Biochemist: How does a binder cover exposed hydrophobic side chains while also satisfying the charged ones around them? That is the problem on this mostly helical face of an ATP-cone domain-containing protein from Candidatus Woesebacteria.

The target sequence is: MTLAVLKRDGTTEDWDSEKVRRSIVSSGGTTEEGESITKLIEVWAHRFAENDVVKSVDVKAKVIELMKAVNSAFTTAYEEYQKVR

The starting minibinder, 70 residues long, is: NEELEKAKKLLEKLKEAIVILRNLIIIFSKRNGKKDRESLRTLLNFLREIEEIKKETKEEIKEIEEEESQ

Folding the sequences together gives this model.
Amino acid sequence: MTLAVLKRDGTTEDWDSEKVRRSIVSSGGTTEEGESITKLIEVWAHRFAENDVVKSVDVKAKVIELMKAVNSAFTTAYEEYQKVR
Amino acid sequence: NEELEKAKKLLEKLKEAIVILRNLIIIFSKRNGKKDRESLRTLLNFLREIEEIKKETKEEIKEIEEEESQ
């Protein structure tokens, strides 16, 4: 199953779990949080996708939901990080 | 069969995800704060979602294997 991410500007890119992991760690998540939460997001994204496409805004929202549960300081840093991407 | 291999690979990732979630749930179940209970609720809701996906994936694998055996 080939999963793609639809970005806000209408372009698509292939799913890249390493990109998700790096964004979590760069936003203040621990290495373990980056590894663990990325695995959760990956399996969720495969089911949430429509026609093998998941929207980047939905991926970001799910990351925030899970990281808010495990790391309360994360949300603000992640939102600032995502403005650049 | 490419479809079957993809479904089995997803099933293994789902099993790993469930282990991760259960460990997090255990950690937060031992805490007493209001935020900790909100965190636990979020994790339990997500575990329920992942377990449903696992059930659907197992059913898909079973259907594919039955078709190949005919």

Structural biologist: Every structure and effect here is predicted, and none is measured. Two binder helices cover the target's L40, V43, W44 and V70. Around them, binder K13, E16, E49 and E56 form salt bridges with target E42, K39, K62 and R47, respectively. Each design is made from the best so far, which we call the reference.

Biochemist: What would you expect from F to S at position 46?

Structural biologist: Stronger predicted binding. On the binder's second helix, F46 lies against target L40, W44, K62 and L66. Serine keeps only W44, but binder E49 now touches and hydrogen-bonds to that tryptophan, and binder I50 reaches target V43. I infer that removing the ring lets its neighbours settle closer. This design becomes the reference.

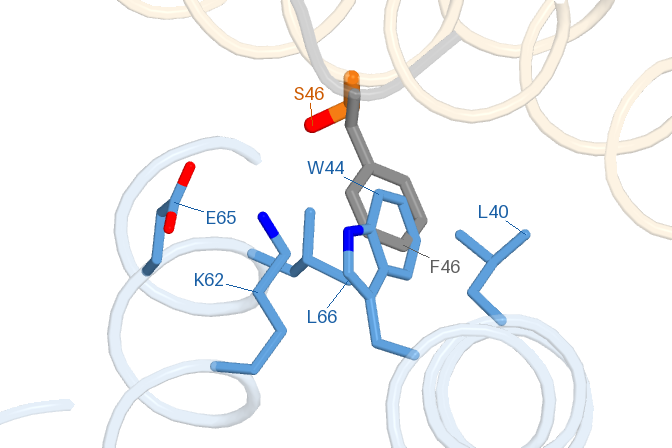
F to S at position 46, with the old side chain gray, the new one orange, and target L40, W44, K62, E65 and L66 blue. Throughout, dashed lines are the polar contacts of just the one model drawn; the discussion ignores those that don't recur across predictions.

Biochemist: Would L to T at position 14 bind less well than the reference?

Structural biologist: No, it is predicted to bind about as well. Leucine on the first helix rests on target V43, which the shorter threonine only grazes. Binder S46 and E49 lose their contacts with target W44, while binder I53 gains V43, perhaps in compensation. The reference keeps leucine.

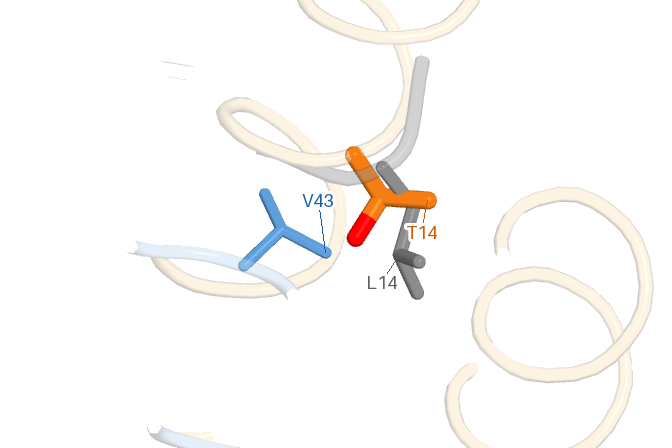
L to T at position 14, beside target V43.

Biochemist: Help me understand how L to I at position 14, with S to Y at position 46, affects recognition.

Structural biologist: Predicted recognition suffers badly. Isoleucine still meets target V43. Tyrosine restores the old phenylalanine contacts and hydrogen-bonds to the backbone of target L40, yet binder E49 and I50 come away from target W44. A ring here may obstruct its neighbours, though either edit could contribute.

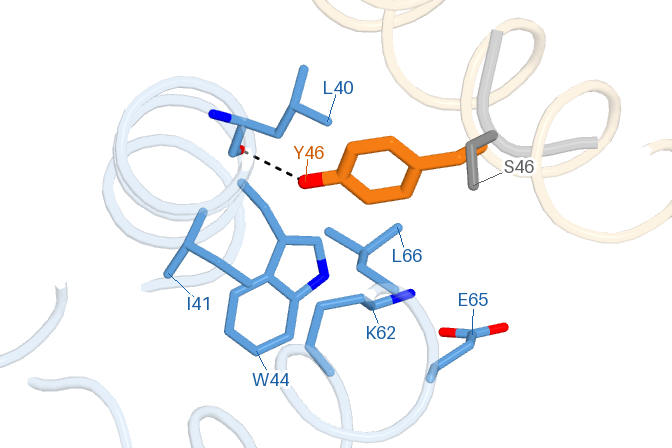
S to Y at position 46, among target L40, W44, K62 and L66.

Biochemist: I only have budget for improved binding. Does L to V at position 14, with S to F at position 39, qualify?

Structural biologist: It doesn't; predicted binding falls sharply, and no reliable bound arrangement emerges. In the reference, binder L14 touches target V43, while S39 on the second helix hydrogen-bonds to the backbone of target A69. Phenylalanine cannot make that bond and needs much more room, but its effect cannot be separated from the valine's.

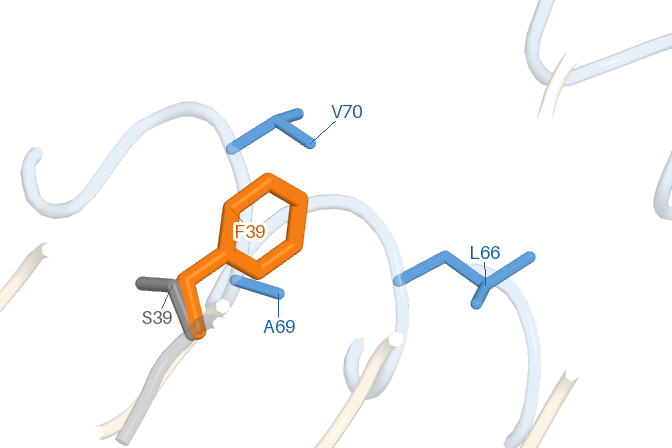
S to F at position 39, overlaid on the reference pose near target L66, A69 and V70.

Biochemist: What should I expect from S to M at position 46?

Structural biologist: Expect much weaker binding. Methionine reaches beyond target W44 to L40, K62 and L66, and binder A17 gains target V43. However, binder E49 loses its hydrogen bond to W44, and binder L24 and F28 leave target V70. This single edit suggests that even flexible bulk here disturbs the fit of both helices.

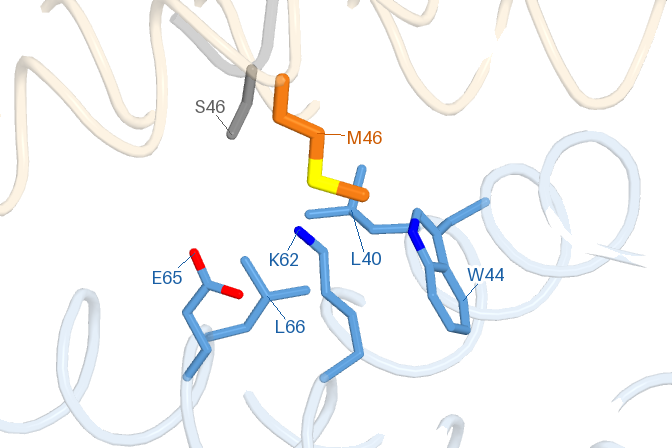
S to M at position 46, among target L40, W44, K62 and L66.

Biochemist: Would S to K at position 29, with S to L at position 46, bind less well?

Structural biologist: Yes, far less well in the prediction, which cannot place the binder with confidence. S29, on the binder's first helix, has no consistent target partner, whereas S46 touches target W44. Crowding by leucine would fit the methionine result, although the lysine may matter too.

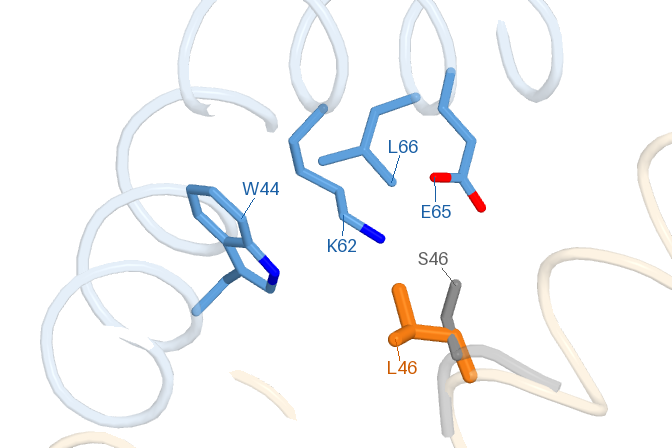
S to L at position 46, near target W44, K62, E65 and L66.

Biochemist: How does recognition respond to A to E at position 17, with E to D at position 49?

Structural biologist: Modelled recognition suffers greatly, leaving no trustworthy complex to inspect. Binder A17, on the first helix, skims target L40 and V43, a greasy setting for a carboxylate. Binder E49 links target W44 and K62, and the shorter aspartate may not reach them. Either could explain the loss.

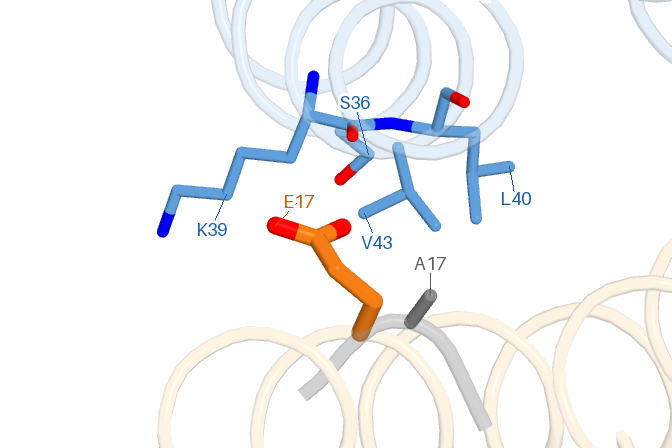
A to E at position 17, near target S36, K39, L40 and V43.

Biochemist: Does T to V at position 42 earn a place in my budget?

Structural biologist: It doesn't; computed binding goes down. Threonine on the second helix contacts target E65 and A69. Valine replaces its hydroxyl with a methyl and keeps only A69. Target W44 also loses its packing with binder S46 and I50 and its hydrogen bond with E49, so the disturbance seems to spread along the helix.

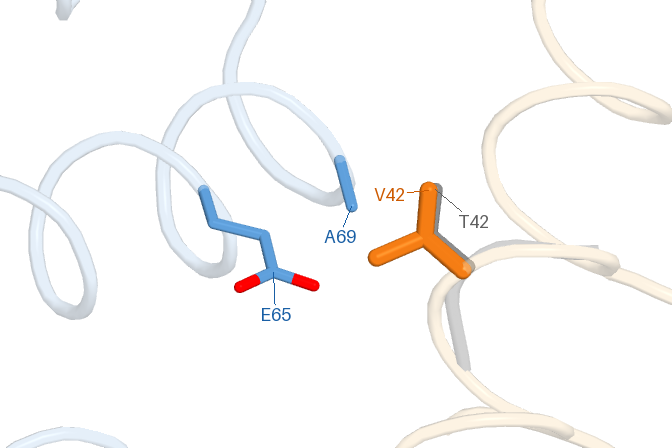
T to V at position 42, beside target E65 and A69.

Biochemist: What would you expect from S to A at position 39?

Structural biologist: Expect far weaker binding, with the binder's placement left uncertain. Alanine removes just the hydroxyl, the group able to hydrogen-bond to the backbone of target A69. Since added bulk cannot be the cause, that bond looks like an anchor, which also fits the design with phenylalanine here.

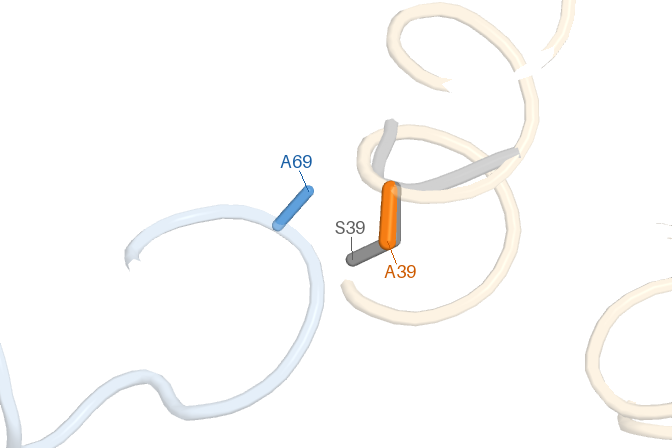
S to A at position 39, overlaid on the reference pose beside target A69.

Biochemist: Would E to K at position 16, with S to G at position 46, bind less well than the reference?

Structural biologist: Yes, predicted binding is much poorer, and there is no dependable pose. On the first helix, lysine replaces the salt-bridge partner of target K39 with a like charge. Glycine removes the side chain beside target W44 and tends to destabilise helices. The pairing leaves their separate costs unknown.

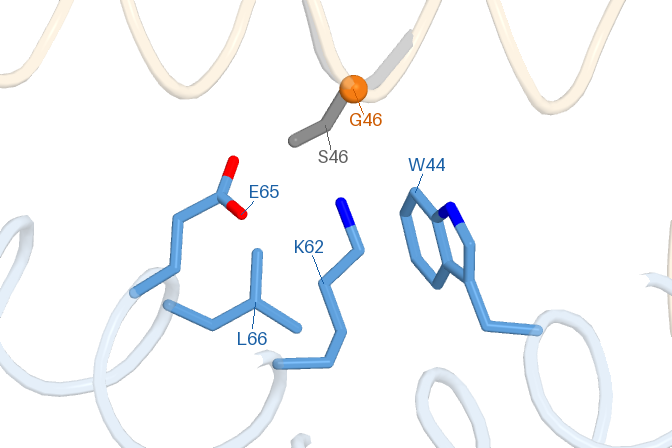
S to G at position 46, near target W44, K62, E65 and L66.

Biochemist: I wonder what K to M at position 6 does to recognition.

Structural biologist: It suffers severely in the prediction. K6, early in the binder's first helix, only brushes target T2 and D52, and methionine only brushes target M1. Binder L10 loses its contact with target H46, but these small changes do not really explain so large a drop.

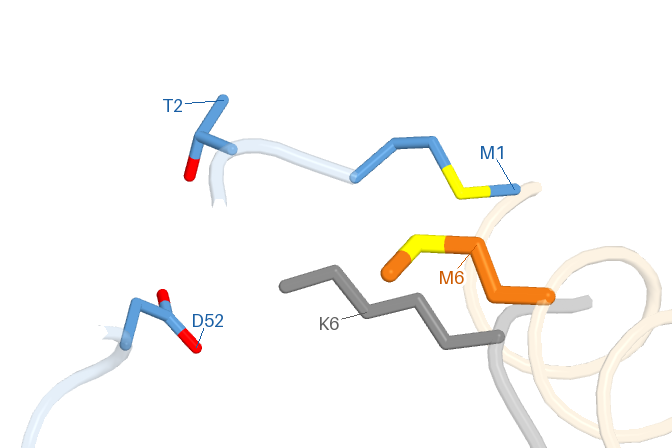
K to M at position 6, near target M1, T2 and D52.

Biochemist: Does T to V at position 42, with I to F at position 53, qualify for my budget?

Structural biologist: It qualifies; predicted binding goes up. On the second helix, I53 leans on target R47, whereas phenylalanine spans target V43, H46 and R47, plausibly because its flat ring covers more surface. Binder V42 retains target E65 and A69 this time. Valine alone is unfavorable, so the gain points to phenylalanine, at least alongside valine. Both edits join S46 in the new reference.

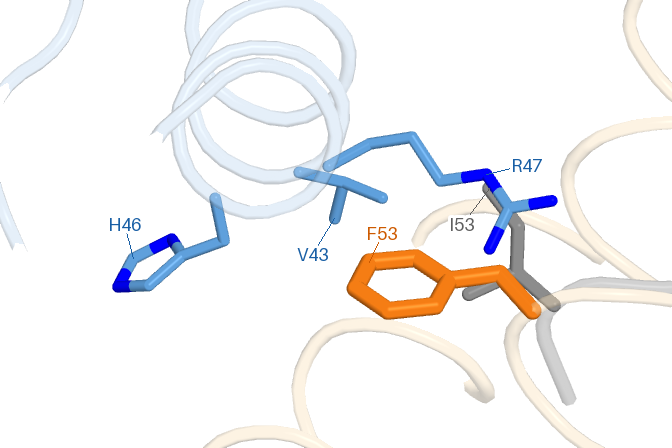
I to F at position 53, beside target V43, H46 and R47.

Biochemist: What do you expect from K to Q at position 6, with L to T at position 14?

Structural biologist: Expect roughly unchanged binding. Where lysine hardly reaches target M1, glutamine rests against it and hydrogen-bonds to its backbone. Threonine keeps target V43. Binder A17 and L21 gain target L40 and W44, respectively, and binder S46 hydrogen-bonds to target K62. The added contacts bring no clear benefit, so the reference stands.

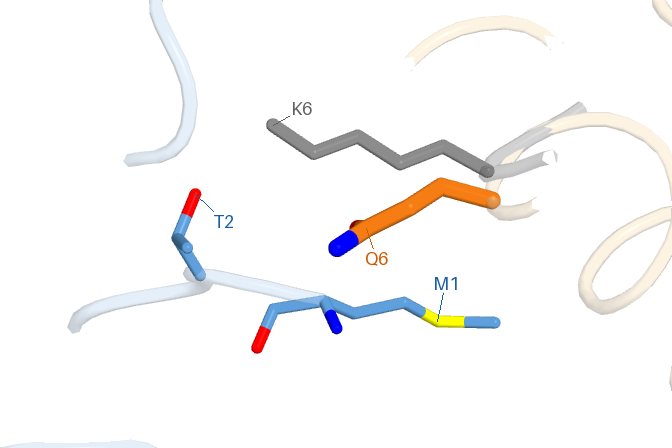
K to Q at position 6, beside target M1 and T2.

Biochemist: Would E to G at position 52 bind less well?

Structural biologist: Yes, less well, as modelled. Glutamate on the second helix has a glancing contact with target R47, and glycine has no steady partner. Binder F53 trades target H46 for W44. Glycine may loosen the helix beside that ring, or remove a useful attraction to the arginine.

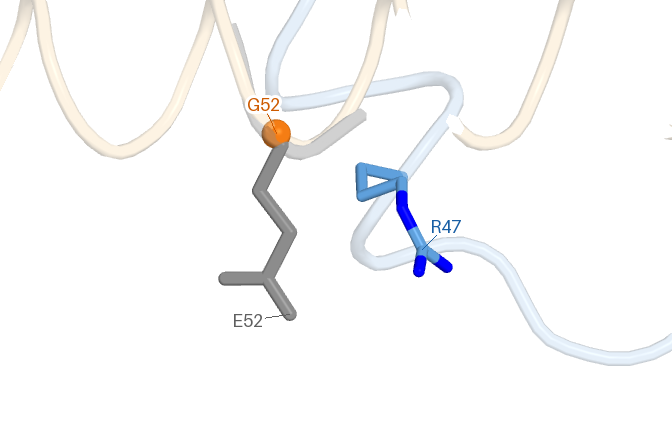
E to G at position 52, near target R47.

Biochemist: How is recognition affected by L to V at position 43, with F to W at position 53?

Structural biologist: Predicted recognition suffers heavily. Shortening L43 on the binder's second helix removes its faint contact with target V70. Tryptophan keeps target V43 and R47 but exchanges H46 for W44, and binder L10 loses H46 as well. The larger ring may fit poorly, though neither edit is isolated.

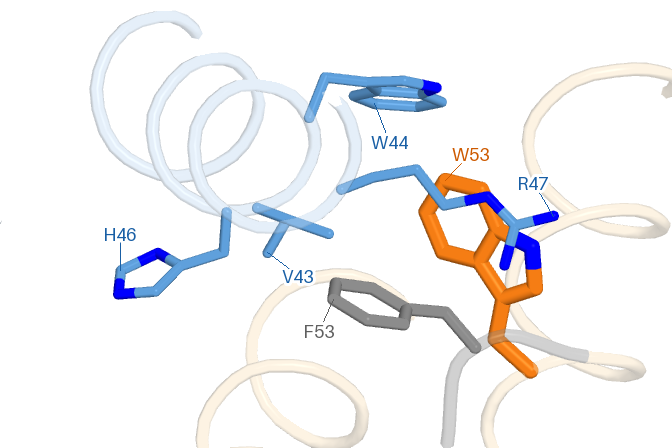
F to W at position 53, beside target V43, W44 and R47.

Biochemist: Is I to K at position 50 worth my budget?

Structural biologist: It isn't; computed binding goes down. Isoleucine on the second helix covers target V43 and W44, while lysine keeps only V43. Binder S46 and E49 also lose hold of W44. A flexible, charged side chain probably suits this hydrophobic patch less well.

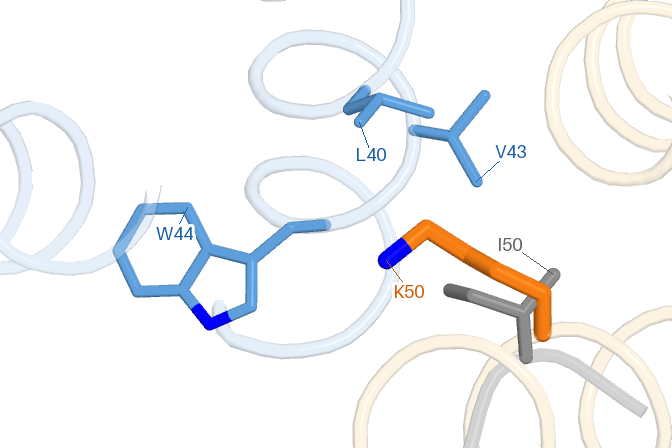
I to K at position 50, near target L40, V43 and W44.

Biochemist: Which design is best overall?

Structural biologist: The one with F to S at position 46, T to V at position 42 and I to F at position 53. It is predicted to bind far better than the start, with a confidently modelled interface.

Its sequence is: NEELEKAKKLLEKLKEAIVILRNLIIIFSKRNGKKDRESLRVLLNSLREIEEFKKETKEEIKEIEEEESQ

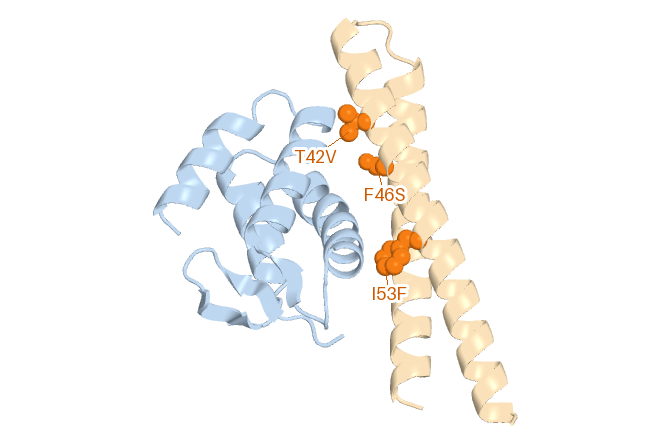
The whole final complex, with the target pale blue, the binder pale orange, and side chains that differ from the start as orange spheres.

Biochemist: So what does this target want from a binder?

Structural biologist: Around target W44, the predictions favor a small serine at binder position 46, a glutamate at 49 that also reaches target K62, and a hydrophobic isoleucine at 50. They favor serine at 39 for the backbone of target A69, and phenylalanine at 53 across target V43, H46 and R47. Valine at 42 is carried along without evidence of its own benefit, and position 14 tolerates threonine. The best design also retains hydrophobic contacts from binder L10, I20, L21, L24 and F28, and salt bridges from K13, E16 and E56.

The predictions argue against bulk at binder position 46, losing the hydroxyl at 39, lysine at 50, glycine at 52 and methionine at 6. Lysine at 16, glutamate at 17, aspartate at 49 and tryptophan at 53 are suspect, but appear only in paired edits. Above all, they favor side chains that let their neighbours fit, even when a larger one would touch more of the target.